Substitutions in a Minibinder Against an ESAT-6-like Protein

The target is an ESAT-6-like protein from Eubacteriales.

Target sequence: MANQIRMSPEAMRGRAAEYLQQSEVVQEVIGKMDTLLENLQAEWEGSASEAYAEKYEQLKPSFTAMQDLIADISSALNKTADAIEATDSDIAGQFRA

Starting binder, the first reference: MKWEDIKNLVKIFLEALESGDGDDDEAEEFADSFKEFVDEAFDEIAEVHDKTDGDEFDELYKEQKKLFELFIKVAAKLAKLKE

Predicted complex (target, then binder):
Amino acid sequence: MANQIRMSPEAMRGRAAEYLQQSEVVQEVIGKMDTLLENLQAEWEGSASEAYAEKYEQLKPSFTAMQDLIADISSALNKTADAIEATDSDIAGQFRA
Amino acid sequence: MKWEDIKNLVKIFLEALESGDGDDDEAEEFADSFKEFVDEAFDEIAEVHDKTDGDEFDELYKEQKKLFELFIKVAAKLAKLKE
Repeated sequence: MANQIRMSPEAMRGRAAEYLQQSEVVQEVIGKMDTLLENLQAEWEGSASEAYAEKYEQLKPSFTAMQDLIADISSALNKTADAIEATDSDIAGQFRA
Repeated sequence: MKWEDIKNLVKIFLEALESGDGDDDEAEEFADSFKEFVDEAFDEIAEVHDKTDGDEFDELYKEQKKLFELFIKVAAKLAKLKE
């Protein structure tokens, strides 16, 4: 096998929790940026305000996609931890039985 | 590199992670590509921001910078995941 599992399931779940927390912070930042943009468009007129809003709207789908990917990384780590724990429990049960 | 290309690379990386089949080169290559995309996107926003004046533009830019810094942290963590 080209790769090795180097982390314990507990370490994987800890890192998954960190990724999930970062995804939640990303969500909060995106929401704050949406509000700031709405306020900016309500208060400002001109080509600079319009260019800035246009660039933000072009990038926003990428921001939400990145949020989703960070959450998917968290889920993958938890699934891997579940699989390792199931294997460990099965092996331990064989010895104790 | 297009967002769709990055999205496909992440999907492949996640599948390898769940199966345990990925390698360090794939994780590092993805992390580099992700960082490159983020750096390019941020440079474009910075150019637009340089042409603005006002606290509301500065406040929005600050939040965008925070977001890109979070993305860079994710890329760095991904490069080390298989260690």

Both the structures and the binding effects described here are computed, and should be read as predictions rather than laboratory findings.

Problem: Two neighbouring positions on the binder's helix 3 change together, F68→V and L70→P. The first trades an aromatic ring for a small branched side chain, and the second puts a proline inside a helix. How does this candidate compare with the starting reference?

Solution: Predicted affinity is lower, so the reference stays as it was. In the reference, binder F68 rests against target F63, and binder L70 against target V25 and V26. The model gives no reliable placement for V68 or P70, so their new contacts are unknown. Proline generally disrupts helices, which may contribute, but the two substitutions are not separated.

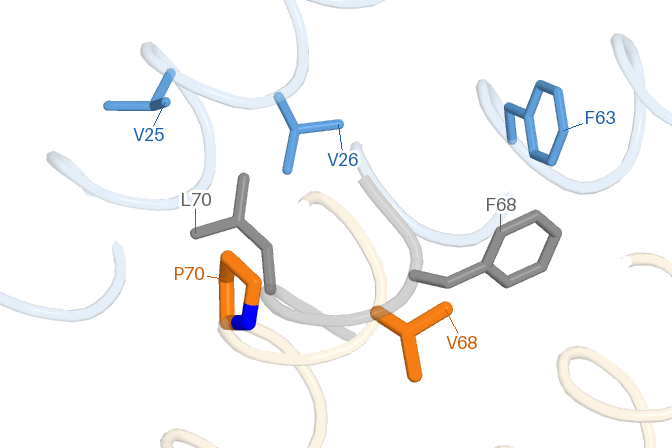
Close-up of F68→V and L70→P laid onto the earlier design's pose, with the old side chains gray, the new ones orange and target residues V25, V26 and F63 blue. These views use one predicted model apiece and draw its polar contacts as dashes; the discussion ignores those that don't recur across predictions.

Problem: On the binder's helix 1, E18→D keeps the negative charge but shortens the side chain. In the loop that follows, D23→P replaces an acid with a rigid proline. Does the pair help or hurt?

Solution: The pair is predicted to be harmful, and neither substitution is kept. Binder E18 contacts target A76 and K79 and forms a salt bridge with K79. Binder D23 has no steady contact with the target. The new side chains cannot be placed with confidence. A shorter acid may reach K79 less well, though the proline could equally be responsible.

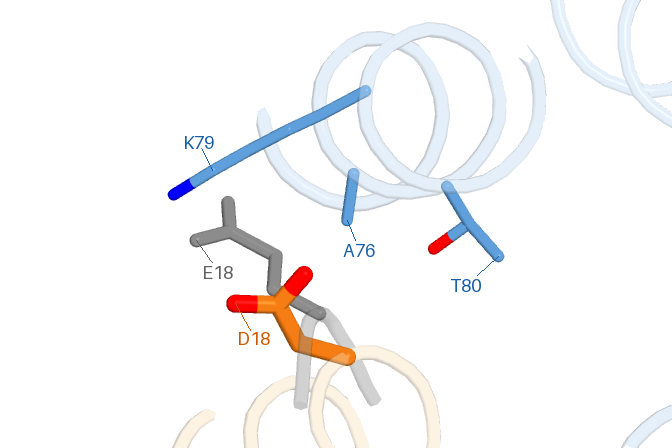
Close-up of E18→D on the binder, with target residues A76, K79 and T80.

Problem: E63, on the binder's helix 3, becomes alanine. E63→A removes both the charge and most of the side chain, and nothing else changes. What is the effect?

Solution: Predicted affinity falls, and E63 remains in the reference. This acid lies against target K32 and M33 and makes a salt bridge with K32. Alanine has no charge to offer the lysine, which probably explains at least part of the loss. The pose of A63 itself is uncertain.

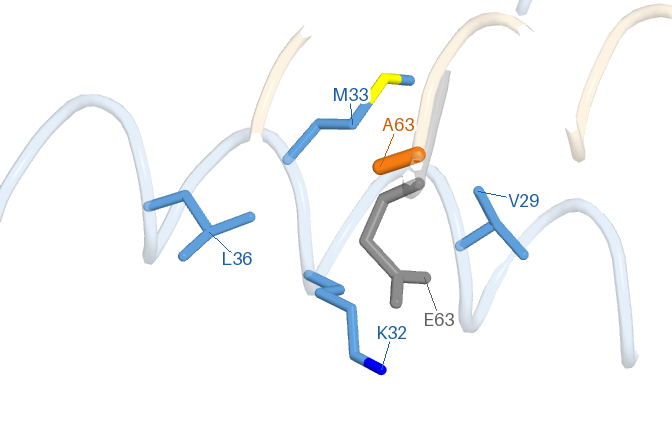
Close-up of E63→A on the binder, with target residues V29, K32, M33 and L36.

Problem: Two more helix 3 positions change to isoleucine, F57→I and L67→I. One loses an aromatic ring, while the other keeps its size and greasy character but branches differently. Is isoleucine an adequate stand-in?

Solution: Not as a pair: predicted affinity is lower, and the reference is unchanged. Binder F57 packs against target L40, S49 and Y52, while binder L67 touches V26, I30 and F63. Neither isoleucine has a trustworthy modelled position. Losing the ring beside target Y52 may matter, but the result cannot be assigned to either position.

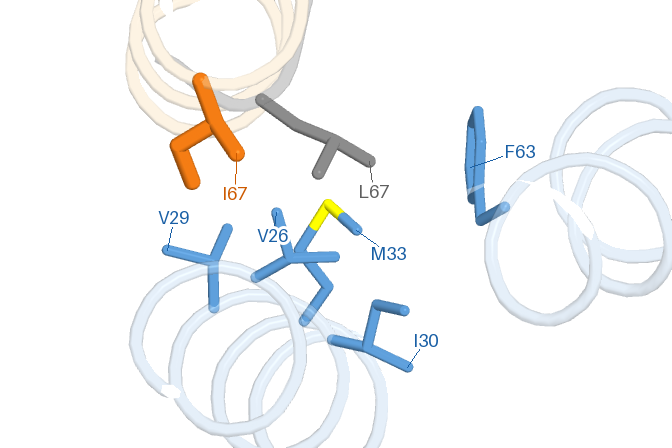
Close-up of L67→I laid onto the earlier design's pose, with target residues V26, V29, I30, M33 and F63.

Problem: L17→A trims a side chain on the binder's helix 1, while F57→Y adds a hydroxyl group to the ring on helix 3. Can the interface accommodate both?

Solution: The combination is predicted to be harmful, so L17 and F57 both stay. Binder L17 contacts target A76, and binder F57 contacts L40, S49 and Y52. Where A17 and Y57 settle is unclear. Alanine offers less nonpolar surface than leucine, a possible cause, but the tyrosine's share remains unknown.

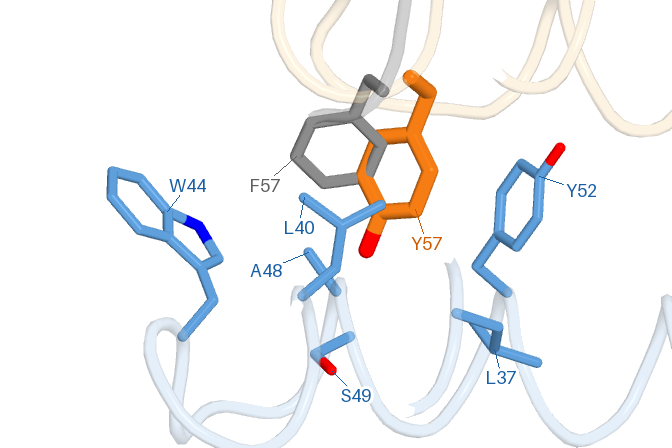
Close-up of F57→Y on the binder, with target residues L37, L40, W44, A48, S49 and Y52.

Problem: L17→A appears again, this time with F71→E on helix 3. The second substitution exchanges a large aromatic side chain for a charged one. What does the prediction say?

Solution: Predicted affinity falls once more, and the reference does not move. Binder F71 sits among target V26, F63, M66 and I70, all nonpolar. L17 contacts target A76, as before. A charge is a poor match for such greasy surroundings, so E71 is a plausible culprit. Still, L17→A is present too, and neither new side chain is confidently placed.

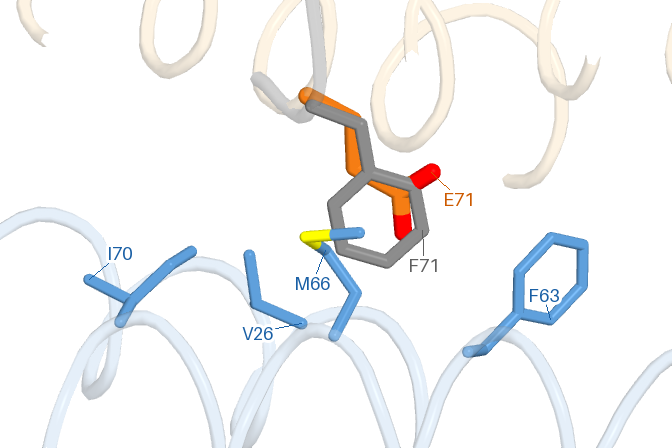
Close-up of F71→E on the binder, with target residues V26, F63, M66 and I70.

Problem: W3→I shrinks a side chain near the start of the binder's helix 1, and Q64→H puts an imidazole ring in place of an amide on helix 3. Where does predicted affinity go?

Solution: It rises by a large margin, and the design with I3 and H64 becomes the reference. Binder residue 3 moves from target A65 and M66 to S62 and A65. Binder Q64 touched target M33 and Y52, with a hydrogen bond to Y52; H64 gives that up and instead contacts M33, Y56 and F63. The added contact with two aromatic residues may help. Binder E44 also gains packing against target K55. The two substitutions share the credit, since neither is tested alone here.

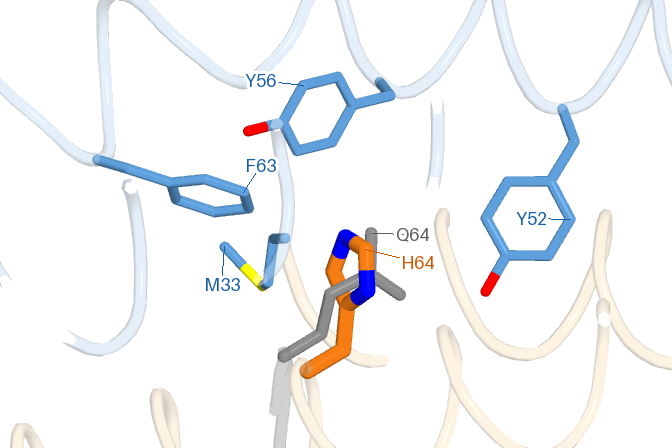
Close-up of Q64→H on the binder, with target residues M33, Y52, Y56 and F63.

Problem: On helix 1, V10→H replaces a small nonpolar side chain with a larger, polar one. It is the only substitution. Does polarity suit this position?

Solution: Predicted affinity is higher, and H10 joins the reference. Binder V10 only packed against target L69. H10 keeps that contact, adds D72 and I73, and its side chain hydrogen-bonds to the backbone of L69. The extra reach and the new hydrogen bond probably both contribute. Elsewhere, binder F30 gains contact with target I73, F34 with I70, and F37 with F63.

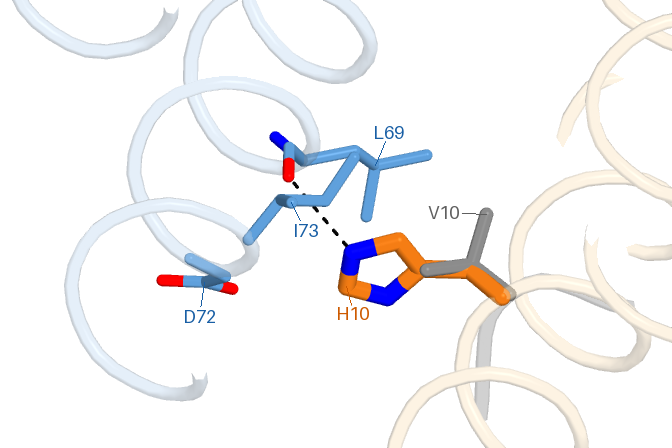
Close-up of V10→H on the binder, with target residues L69, D72 and I73.

Problem: Position 64 changes again, with H64→L on helix 3. Leucine is nonpolar and has no ring. Is the histidine needed?

Solution: Predicted affinity is about the same, so the substitution looks harmless, and the reference keeps H64. Leucine touches the same target residues, M33, Y56 and F63, which may be why little changes. There are small shifts nearby: binder H49 gains a hydrogen bond to target Y52, while the backbone of binder Y61 loses one to that same residue.

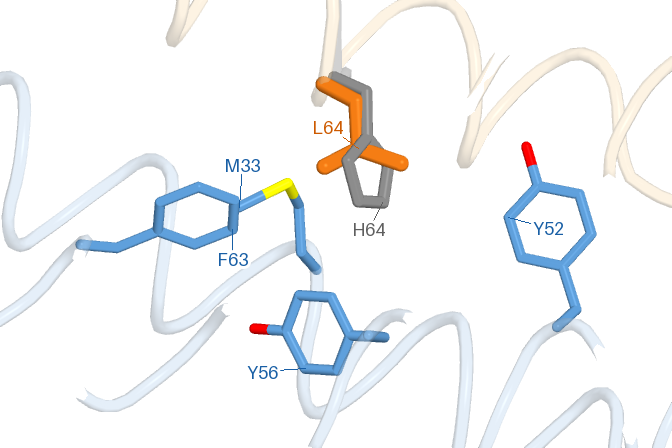
Close-up of H64→L on the binder, with target residues M33, Y52, Y56 and F63.

Problem: Two helix 2 positions change, F37→L and E44→W. The first gives up a ring; the second swaps a negative charge for a bulky aromatic side chain. Is this a good exchange?

Solution: Predicted affinity drops sharply, and the reference stands. Binder F37 packs against target S62, F63 and M66. Binder E44 packs against target K55 and pairs with it in a salt bridge. Tryptophan cannot supply that negative charge, a likely part of the problem, although F37→L may add to it. The modelled positions of L37 and W44 are too uncertain to interpret.

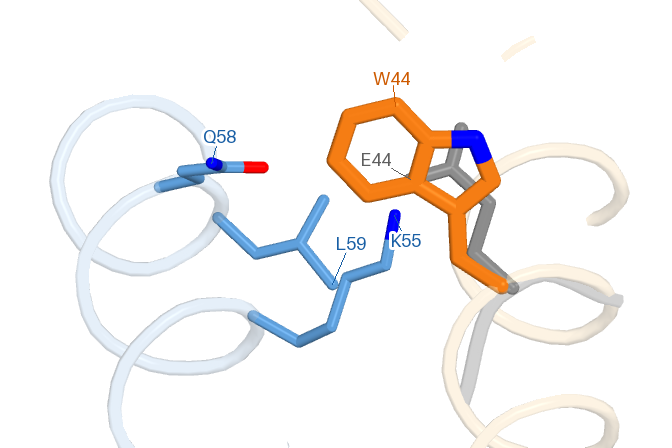
Close-up of E44→W on the binder, with target residues K55, Q58 and L59.

Problem: I45→V on helix 2 is a slight trim, while E63→Y on helix 3 replaces an acid with an uncharged aromatic residue. What becomes of the candidate?

Solution: The pair is predicted to be strongly harmful, and both original residues stay. Y63 still touches target K32, M33 and L36, just as E63 did, but the salt bridge with K32 is gone. V45 has only slight contact with target Y52, L59 and F63, where I45 packed firmly on Y52 and L59. The missing charge is a reasonable suspect, with the weaker packing at 45 as a possible partner.

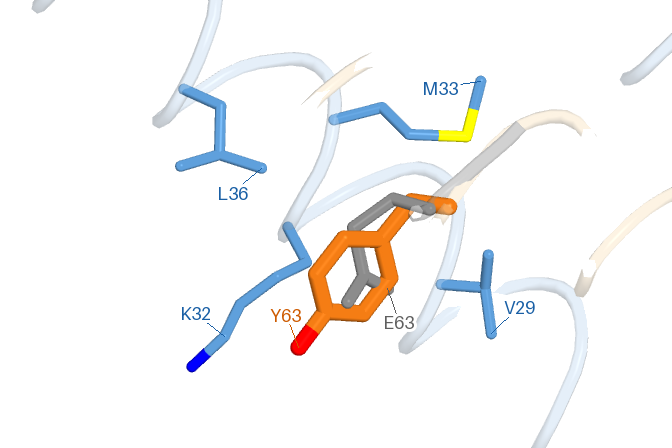
Close-up of E63→Y on the binder, with target residues V29, K32, M33 and L36.

Problem: On helix 3, E56→S removes a charge and L60→F adds a ring. Do these substitutions change the outlook?

Solution: Hardly: predicted affinity is about level with the reference, which is retained. Binder E56 packs on target L40 but lies close to E43, which carries the same charge. S56 ends that clash of charges and touches target W44 instead. F60 keeps target M33, L37, L40 and Y52, losing L36 and gaining Y56. Such largely preserved nonpolar contact may explain the small effect, though opposing effects could also cancel.

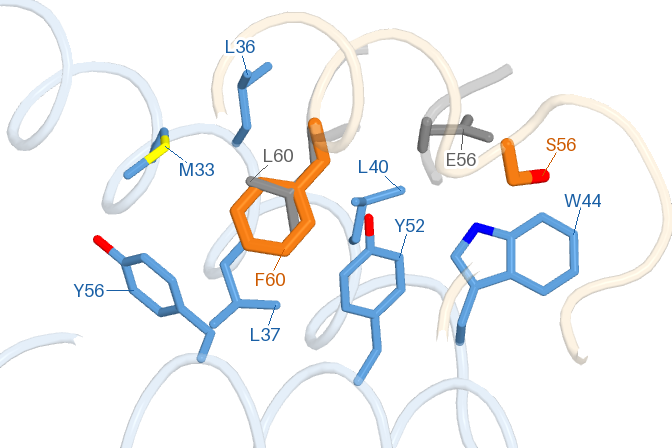
Close-up of E56→S and L60→F on the binder, with target residues M33, L36, L37, L40, W44, Y52 and Y56.

Problem: Helix 3 receives two large aromatic side chains, E63→F and F71→W. Does more aromatic bulk pay off?

Solution: No; predicted affinity is far lower, and neither substitution is carried forward. Phenylalanine cannot form the salt bridge that binder E63 makes with target K32, a likely contributor. Binder F71 already contacts target V26, F63, M66 and I70, and the larger W71 may not fit as well. Without confident positions for the new side chains, the contacts cannot divide the blame.

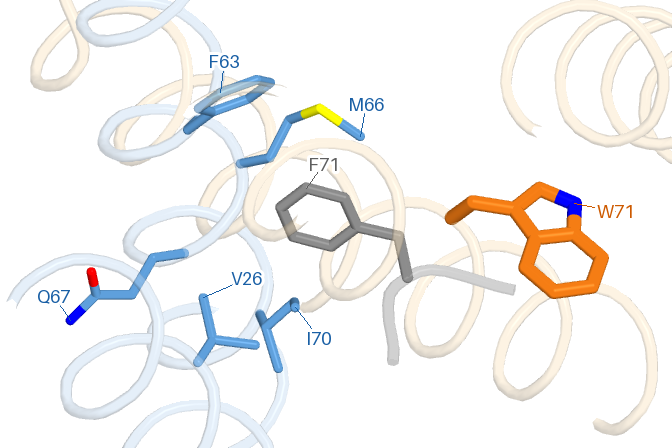
Close-up of F71→W laid onto the earlier design's pose, with target residues V26, F63, M66, Q67 and I70.

Problem: E63→Q, alone on helix 3, keeps nearly the same size and a polar end but removes the negative charge. Is shape enough?

Solution: Predicted affinity falls, so E63 stays in the reference. Q63 still packs on target K32 and M33, but it loses L36 and the salt bridge with K32. Because the size is so similar, the missing charge is the most likely explanation.

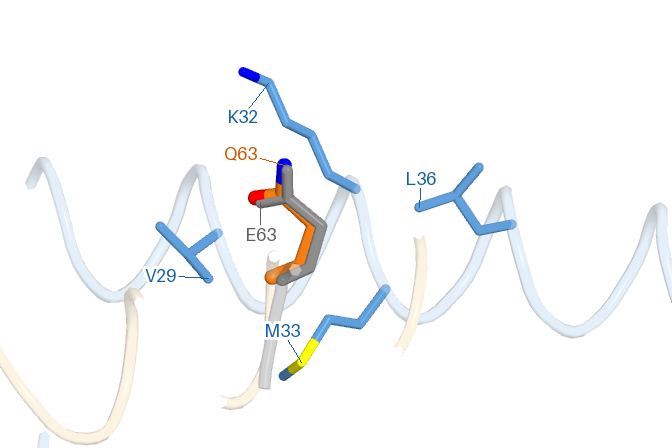
Close-up of E63→Q on the binder, with target residues V29, K32, M33 and L36.

Problem: Two charged helix 3 side chains become uncharged, E56→T and K77→M. Threonine is small and mildly polar, methionine long and nonpolar. Are the charges worth keeping?

Solution: Apparently not in this combination: predicted affinity is higher, and the candidate with T56 and M77 becomes the reference. T56 keeps contact with target L40 while removing the like charge near target E43, which may help. K77 gives up its salt bridge with target E18, yet M77 packs on E18, Y19 and Q22. The gain belongs to the pair, as neither half is isolated.

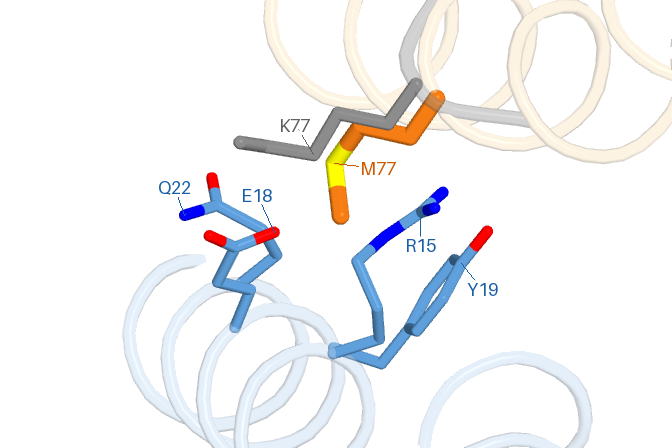
Close-up of K77→M on the binder, with target residues R15, E18, Y19 and Q22.

Problem: T52→Y enlarges a side chain in the loop before helix 3, and L78→V trims one near that helix's end. Does either end of the helix respond?

Solution: The pair is predicted to be harmless, with affinity about unchanged, and the reference keeps T52 and L78. The binder's new Y52 touches target A48, whereas T52 touched the target's own Y52. V78 still packs on target Y19, and its backbone gains a hydrogen bond there. Binder F30 loses contact with target L69. These modest exchanges fit a neutral result.

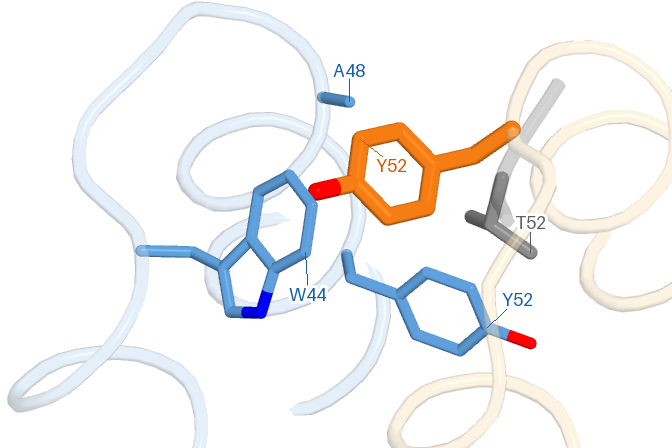
Close-up of T52→Y on the binder, with target residues W44, A48 and Y52.

Problem: E44→R, alone on helix 2, reverses a side chain's charge from negative to positive. What follows?

Solution: Predicted affinity falls steeply, and E44 remains. The acid packs on target K55 and forms a salt bridge with it. R44 loses both and packs on target L59 instead. Placing a positive charge near a lysine is probably unfavorable. Binder L14, F30 and F37 also each lose a target contact, to A76, L69 and F63 respectively.

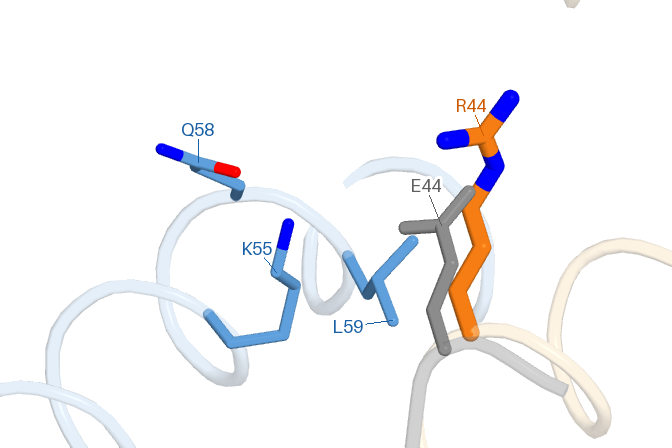
Close-up of E44→R on the binder, with target residues K55, Q58 and L59.

The best design overall is the last reference, which carries W3→I, V10→H, E56→T, Q64→H and K77→M. Its predicted affinity is far higher than that of the starting binder.

Final binder sequence: MKIEDIKNLHKIFLEALESGDGDDDEAEEFADSFKEFVDEAFDEIAEVHDKTDGDTFDELYKEHKKLFELFIKVAAMLAKLKE

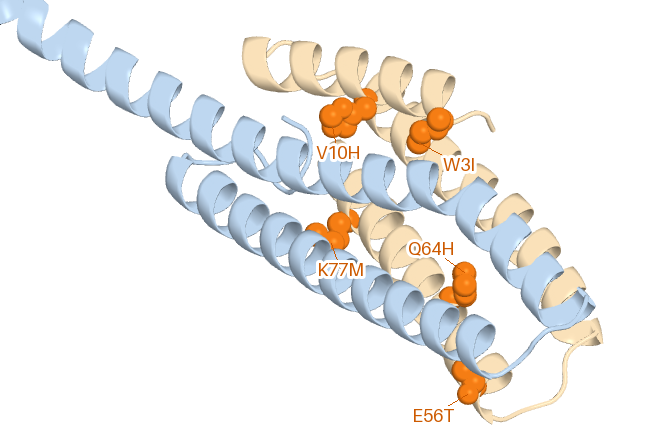
The whole final complex, with the target pale blue, the binder pale orange and the side chains that differ from the start shown as orange spheres.

What does this target want from a binder? The predictions most clearly favor negative charges opposite its lysines. Binder position 63 should be glutamate, facing target K32: alanine and glutamine each lower predicted affinity on their own, and tyrosine and phenylalanine appear only in candidates that do much worse. Binder position 44 should also be acidic, facing target K55. Arginine alone is strongly harmful there, and tryptophan fails alongside another substitution.

Between these charges, the interface is largely nonpolar. Binder F57, L67 and F71 on helix 3, with F37 on helix 2 and L17 on helix 1, cover much of it. The predictions favor keeping them, but every substitution at these positions came with another, so their separate importance is unproven. Position 64 accepts histidine or leucine, both of which contact target M33, Y56 and F63.

Polarity helps where it finds a partner. Histidine at binder position 10, beside target L69 and D72, is the clearest single improvement. Threonine at 56 and methionine at 77 are favored together, as isoleucine at 3 is with histidine at 64. Some positions look tolerant: the paired changes at 52 and 78, and at 56 and 60, make little difference.

The predictions advise against removing the acids at 63 and 44, and above all against a positive charge at 44. More cautiously, they also disfavor a charge at 71 and a proline at 70, each seen only in company.